Student: The target is a restriction endonuclease from Streptomyces, or possibly one domain of it, with this sequence: MSPTPNGPAEAGLGTRTVAEAVGNDPAVWAFAAMKDAPGHLQAVVLAVMNTAHELDAVQRHLLDDVVRAIEELSKTEAGTDSLRATDGLLGDRGARIECLAVRRGELLRRLDAHLALYQAANSGPQPPTAPTRTAGTAHPADSPPQARGPRR

The starting design is a 91-residue minibinder: LRRFVEEVLRELIRYGKESLTPLAMDLFRNVYPESEEEVEEIVREVEEVVREFIARHPELSGITEEKIEPALDLVELMLEYKVRQRRAARA

Predicted complex (target, then binder):
């Protein structure tokens, strides 16, 4: 039914991380989350989206560099590399790979922190869900209801 | 602005993407409108460029109207946010 391998168009690491955390397409979520939100919540949503965007780019660049590093290291394994080269095996690419990997880890931690901040801010003033209001409503079922719980 | 939008759209083709979310984020990161009127003008120009580009590039036929309108709405919302932030910072 959807057997297309969609592999080349798969979501990047940052976009996928947000999608998993919010349970929806990130752009759809971001618009809905910002549309009527106060400015400080809008800032958090934008931080989530901006960090995910940068994470997608860092992961793409890291993987590109890794592919090229494998090509260069394969020359040494095959015995076809230059024995007198003064640049080492990877030149600047080795350092760049390490920097991108560190940056990726930092961006993931930052993304997680922004998502947690959003979830904490969003859960404080819990709006009633449409099902609670419309779905024939077992209103009290889910409340941790101090004044009302013991009574029903 | 047109050249920037077209370059982002070319990257979507290159990487096989069918989402305009990267365009919205690139506009948020790089465009600094000074007023709500300027945001409106920018969004109109972006819409024009996106639709013209998609019409010329069958590789992007998967970017349908259901994807274009929400992306433009997101761009507008994000750029309006930037205008408000700049105005607040000056106050």
């Amino acid at each position: 039914m959807s057997p297309t391998p969609n592999g080349p168009a798969e979501a990047g690491l940052g976009t996928r991380t947000v999608a998993e955390a919010v349970g929806n397409d990130p752009a759809v979520w971001a618009f809905a989350a910002m549309k009527d939100a106060p400015g400080h919540l809008q800032a958090v949503v934008l931080a989530v989206m901006n960090t995910a965007h940068e994470l997608d780019a860092v992961q793409r660049h890291l993987l590109d560099d890794v592919v090229r590093a494998i090509e260069e290291l394969s020359k040494t394994e095959a015995g076809t590399d230059s024995l007198r080269a003064t640049d080492g095996l990877l030149g600047d690419r080795g350092a760049r790979i390490e920097c991108l990997a560190v940056r990726r880890g930092e961006l993931l931690r930052r993304l997680d922190a922004h998502l947690a901040l959003y979830q904490a801010a969003n859960s404080g003033p819990q709006p009633p869900t449409a099902p609670t209001r419309t779905a024939g409503t077992a209103h009290p079922a889910d409340s941790p209801p101090q004044a009302r719980g013991p009574r029903r | 602005l047109r050249r920037f939008v077209e370059e982002v759209l070319r990257e979507l083709i290159r990487y096989g993407k069918e989402s305009l979310t990267p365009l919205a984020m690139d506009l948020f990161r790089n465009v600094y409108p000074e007023s709500e009127e300027e945001v409106e003008e920018i969004v109109r120009e972006v819409e024009e460029v996106v639709r013209e580009f998609i019409a010329r590039h069958p590789e992007l036929s998967g970017i349908t109207e259901e994807k274009i309108e929400p992306a433009l709405d997101l761009v507008e919302l994000m750029l309006e946010y930037k205008v408000r932030q700049r105005r607040a910072a000056r106050a």

Where does it sit on the target?

Tutor: On a mostly helical surface. The binder's helix 4 lies against target residues A27, A30, F31, M34, Q42, A43 and L46. Its helix 2 reaches the target's A27, L46, M49, N50 and H53, while helix 1 meets target R60. All structures and binding outcomes here are computed, not measured.

Student: Each step mutates the best binder so far, which we'll call the baseline. Is P22Q worth making?

Tutor: Probably not; binding is predicted to fall. Binder P22, in helix 2, only grazes target H53. With glutamine there, the binder sits differently, and Q22 brushes target L83 and D87 instead. Proline restricts the backbone, so it may matter more for the helix's shape than for its own contact. The baseline stays.

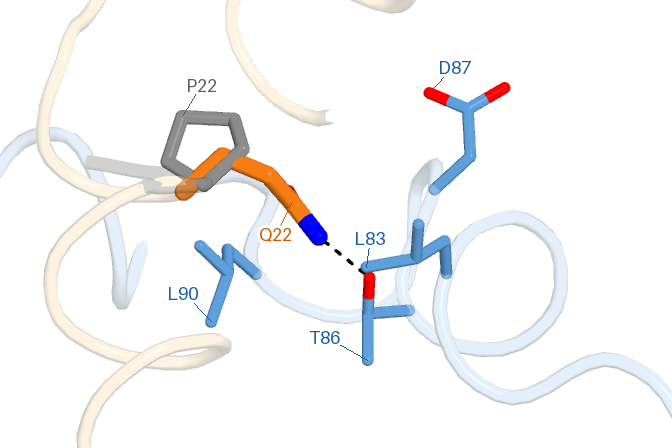
P22Q, with the old binder laid onto the new pose, the old side chain gray, the new one orange, and target L83, T86, D87 and L90 blue. Dashes in these pictures mark polar contacts in a single prediction; the description keeps to bonds found in a majority of the models.

Student: Would L77V hurt how the binder sticks?

Tutor: No, it's predicted to help, actually. Both leucine and valine at this helix 4 position rest against target F31 and M34, although binder L74 loses its contact with F31 after the change. The shorter side chain may fit more comfortably, but the contacts alone don't explain the gain. L77V joins the baseline.

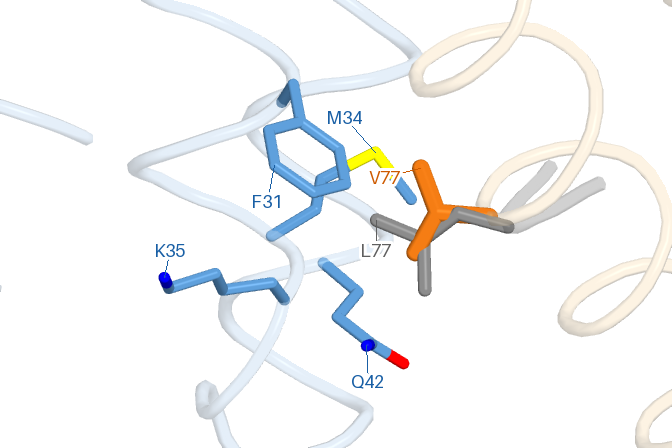
L77V beside target F31, M34, K35 and Q42.

Student: Tighter or looser binding after T21Y?

Tutor: Much looser, by prediction. Binder T21, in helix 2, lightly touches target A27 and M49. With tyrosine, the binder can't be placed reliably, so there are no new contacts to read. Perhaps the large ring has no room where threonine fits. We keep T21.

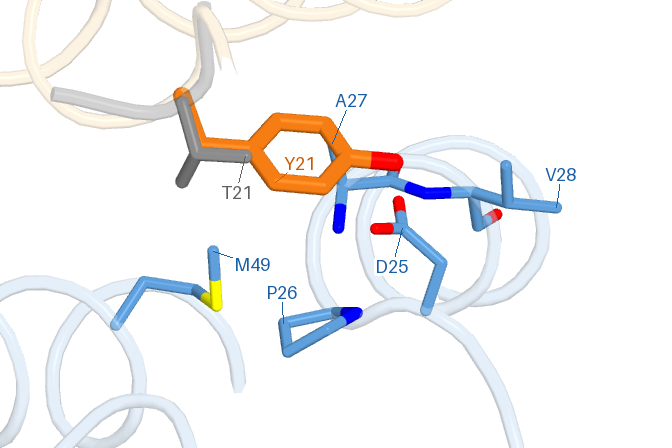
T21Y laid onto the baseline's pose, with target D25, P26, A27, V28 and M49.

Student: I'm thinking about F28Y together with L74E. Worth it?

Tutor: Probably not; a steep fall in binding is predicted. In the baseline, binder F28 in helix 2 leans on target L46, and binder L74 in helix 4 covers target A27 and A30. The variant has no dependable pose. Both mutations bring polar groups to nonpolar patches, and burying glutamate's charge is usually costly, but this step can't divide the blame. Neither is kept.

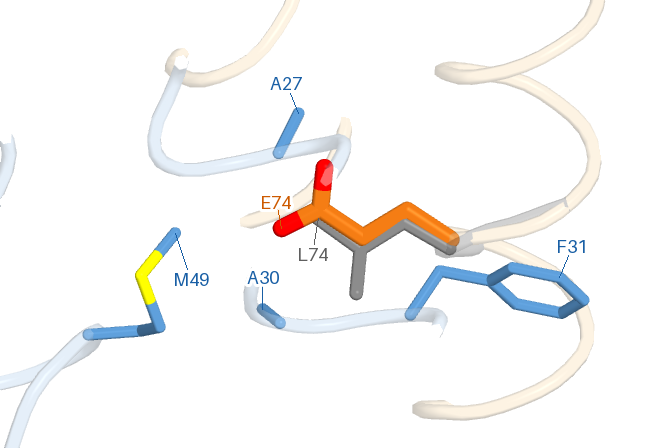
L74E laid onto the baseline's pose, with target A27, A30, F31 and M49.

Student: Would Y15D with R29S hurt?

Tutor: No, no real effect on binding is expected. Binder Y15, in helix 1, lies against target R60, which aspartate hardly reaches. Binder R29, in helix 2, hydrogen-bonds to target N50 and rests on H53, whereas serine just skims N50. These contacts fade at little apparent cost, which suggests they are secondary. The baseline is unchanged.

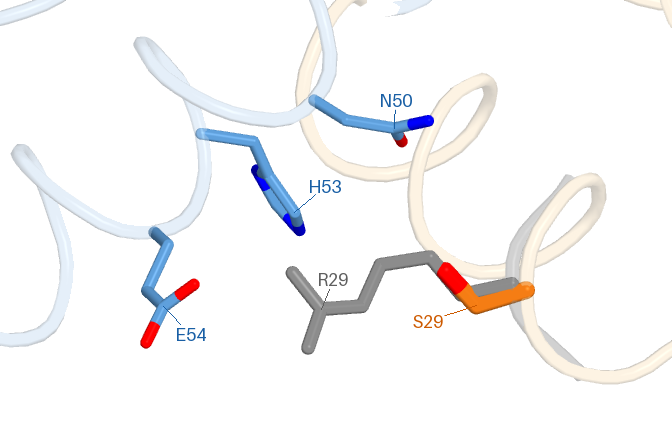
R29S beside target N50, H53 and E54.

Student: Tighter or looser with M25L?

Tutor: Far looser, the prediction says. Binder M25, in helix 2, nestles against target M49, N50 and H53, and leucine leaves the binder's placement uncertain. Both are hydrophobic, so shape is the likely issue: methionine is slender and flexible, while leucine branches and has less reach. M25 stays.

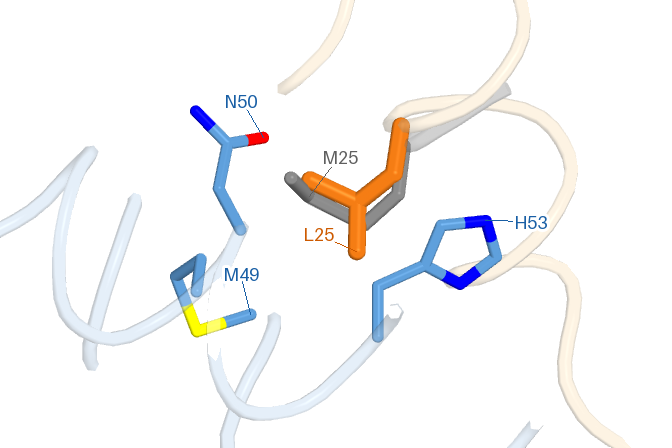
M25L beside target M49, N50 and H53.

Student: Is M25L worth trying alongside R29L?

Tutor: Probably not; predicted binding again drops sharply, and no trustworthy pose emerges. Besides the change facing target M49, N50 and H53, leucine at binder position 29 cannot make arginine's hydrogen bond to N50. M25L alone is enough for a loss this large, so all we learn of R29L is that it offers no rescue. Both are dropped.

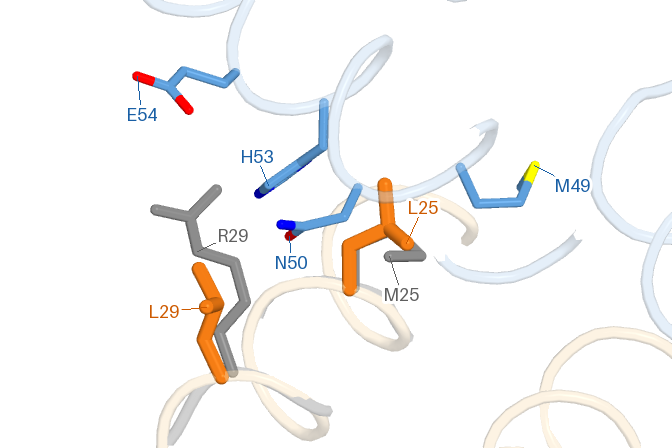
M25L and R29L laid onto the baseline's pose, with target M49, N50, H53 and E54.

Student: Would R29M plus R84K weaken the binder's hold?

Tutor: No, it's predicted to stay about the same. Methionine at binder position 29 gives up the hydrogen bond to target N50 and the contact with H53, keeping only a faint touch on N50. In helix 4, binder R84 hydrogen-bonds to target Q42, while lysine finds no lasting partner. Binder Y81 gains contact with target M34, which might compensate, or those hydrogen bonds may simply be worth little where water competes for them. The baseline stands.

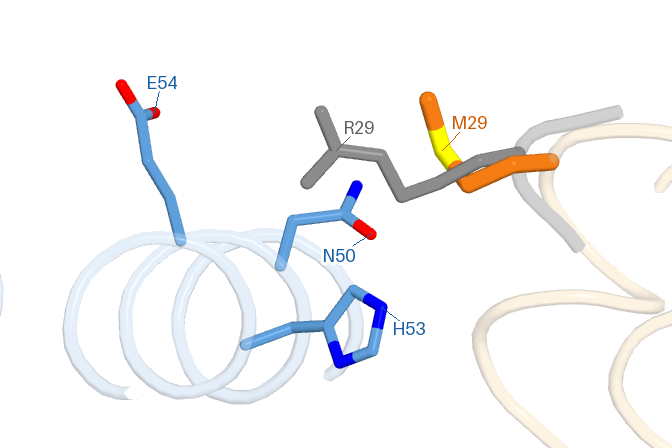
R29M beside target N50, H53 and E54.

Student: And F28Y by itself, tighter or looser?

Tutor: Looser, as modelled. Tyrosine still meets target L46, as phenylalanine does, but the binder shifts, possibly to accommodate the added hydroxyl. We keep F28. The loss is smaller than with F28Y and L74E together, which suggests that L74E does harm of its own in that pair.

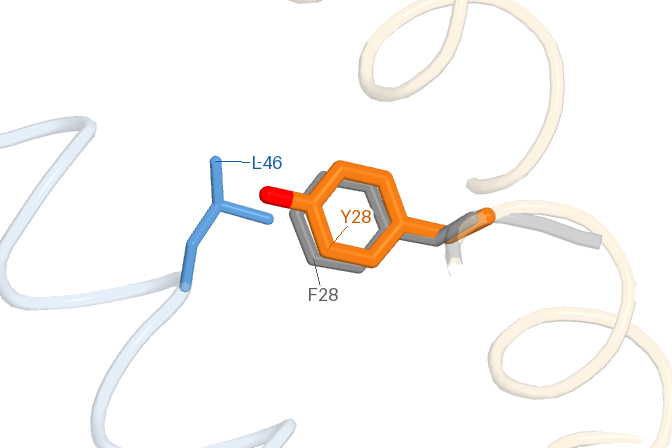
F28Y beside target L46.

Student: Is there a case for P22V?

Tutor: Probably not; binding is expected to fall a long way. Proline's light touch on target H53 gives way to valine pressing against target L83, T86 and D87, in a different pose. Both a polar and a nonpolar replacement now relocate the binder, which fits a role for proline's backbone geometry. P22 stays.

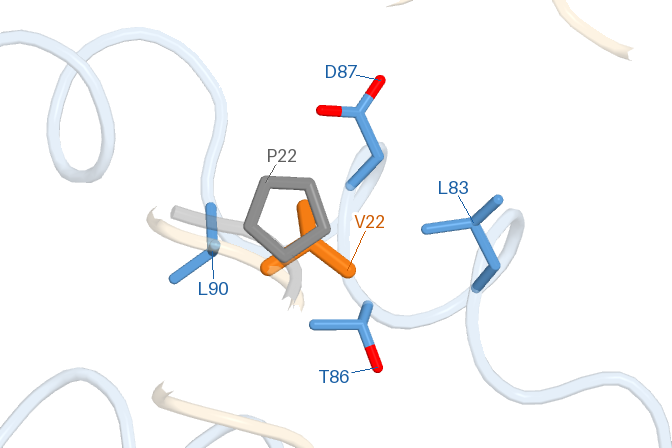
P22V, with the old binder laid onto the new pose, beside target L83, T86, D87 and L90.

Student: Would K17S hurt binding?

Tutor: Yes, it's predicted to hurt badly. Binder K17 sits in a loop and grazes target A11 and G12, whereas serine brushes target D87. The binder shifts, its R29 loses the hydrogen bond to target N50, and its Y81 comes off target A43. Lysine may help set the binder's position despite its light contacts, and it stays in the baseline.

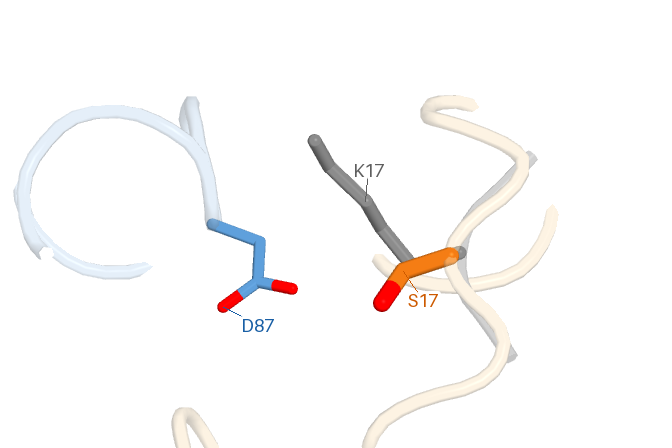
K17S, with the old binder laid onto the new pose, beside target D87.

Student: Tighter or looser after D73N and L74R?

Tutor: Much looser is the prediction, with no reliable placement for the variant. In the baseline's helix 4, D73 lies against target F31, and L74 against target A27 and A30. A long, charged arginine seems a poor match for those alanines, but D73N also removes a negative charge, and the effects can't be separated. Neither carries forward.

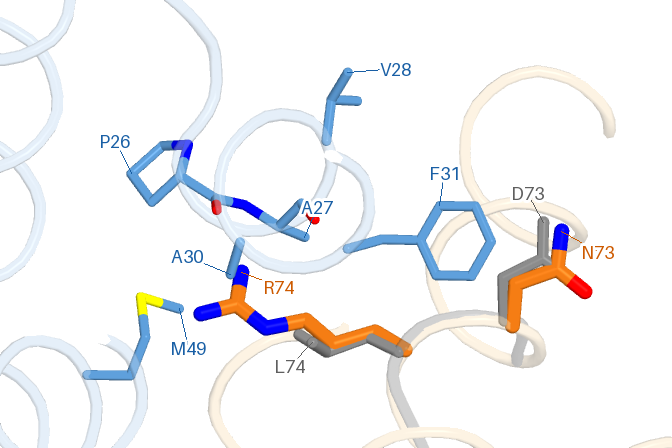
L74R and D73N laid onto the baseline's pose, with target P26, A27, V28, A30, F31 and M49.

Student: What about L74H with R84E? Worth it?

Tutor: Probably not; a large loss of binding is predicted, and the pose is again uncertain. Histidine puts a polar ring where binder L74 meets target A27 and A30, and glutamate reverses the charge where binder R84 bonds to target Q42. Every variant with a polar residue at binder position 74 fares poorly, hinting at a need for a hydrophobic one, though each carries a second mutation. We keep the baseline.

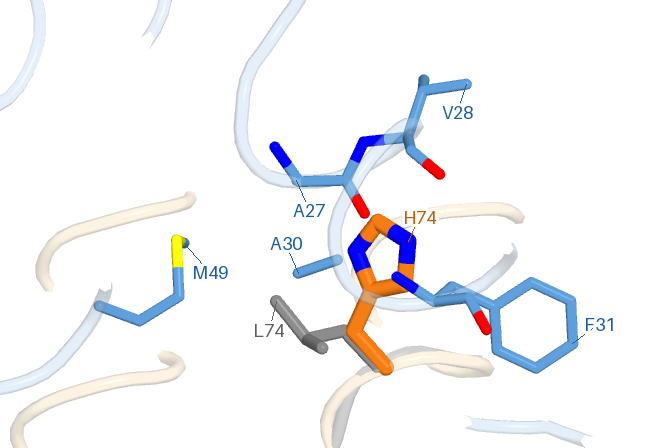
L74H laid onto the baseline's pose, with target A27, V28, A30, F31 and M49.

Student: Would Y15E and Y81L together do harm?

Tutor: Yes, predicted binding suffers greatly. Glutamate at binder position 15 keeps the contact with target R60 and adds a salt bridge to it. In helix 4, binder Y81 spans target Q42, A43 and L46, but leucine misses A43, and binder R84 loses its hydrogen bond to Q42. Losing the broad ring at 81 is a plausible cause, since the earlier pair containing Y15D is tolerated, but neither mutation is tested alone. Both are left out.

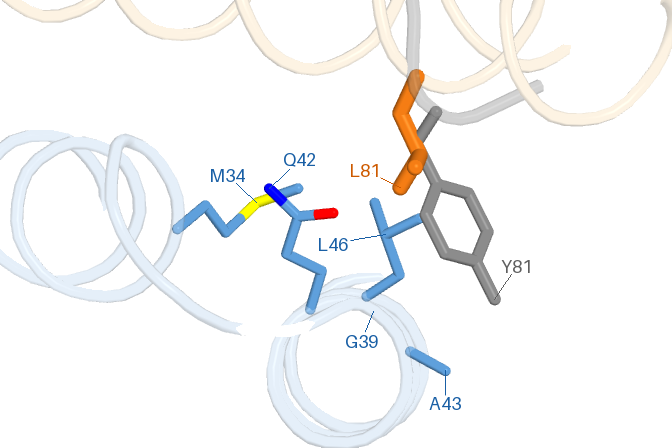
Y81L beside target M34, G39, Q42, A43 and L46.

Student: Tighter or looser with E18Q and P70V?

Tutor: Tighter, by prediction. Binder E18, in a loop, has no stable target contact, while glutamine lightly touches target E10, so removing the negative charge may ease repulsion. In helix 4, binder P70 rests on target V28, and valine covers both A27 and V28. Binder L74 also regains its contact with target F31. Either mutation or both could account for the gain, and both join the baseline.

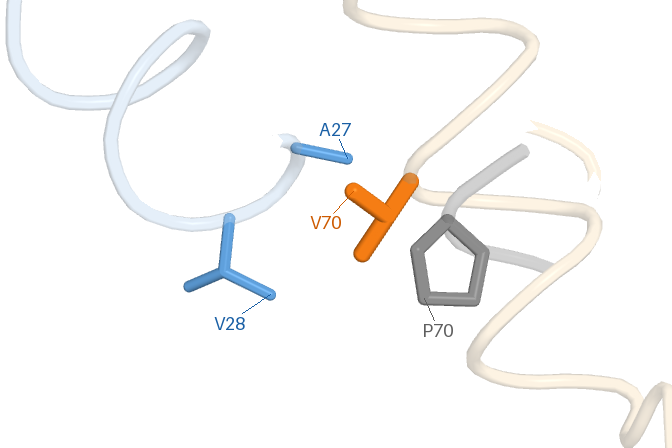
P70V beside target A27 and V28.

Student: Which design comes out best overall?

Tutor: The one carrying E18Q, P70V and L77V. It is predicted to bind far better than the starting design, and its interface is modelled with confidence. Its sequence is: LRRFVEEVLRELIRYGKQSLTPLAMDLFRNVYPESEEEVEEIVREVEEVVREFIARHPELSGITEEKIEVALDLVEVMLEYKVRQRRAARA

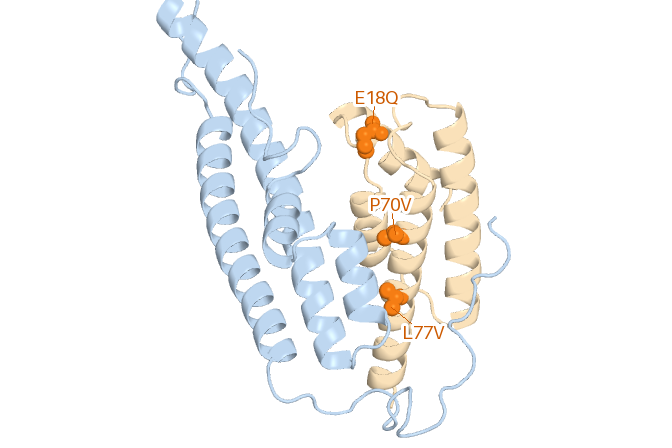
The whole final complex, with the target pale blue, the binder pale orange, and the side chains changed by E18Q, P70V and L77V as orange spheres.

Student: So what does this target want from a binder?

Tutor: The predictions favor a closely fitted, largely hydrophobic face built from two helices. On binder helix 4, that means compact valines at 70 and 77 and leucine at 74, covering target A27, V28, A30, F31 and M34, with binder D73 also against F31. Further along, binder M78 meets target M34 and L46, and the ring of binder Y81 spans target Q42, A43 and L46. On helix 2, they favor flexible M25 against target M49, N50 and H53, and F28 against target L46, while binder D26 hydrogen-bonds to target H53.

Around that face, they favor keeping the binder's small T21, its P22, and its K17, which in the final design hydrogen-bonds to the backbone of target E10. Neutral glutamine at binder position 18 may also suit that acidic neighbour. Binder positions 15, 29 and 84 look more forgiving, at least for some replacements. The predictions argue against a bulky ring at 21, branched leucine at 25 and a hydroxyl at 28, and, on the less certain evidence of paired mutations, against a polar or charged side chain at 74 or a smaller one at 81.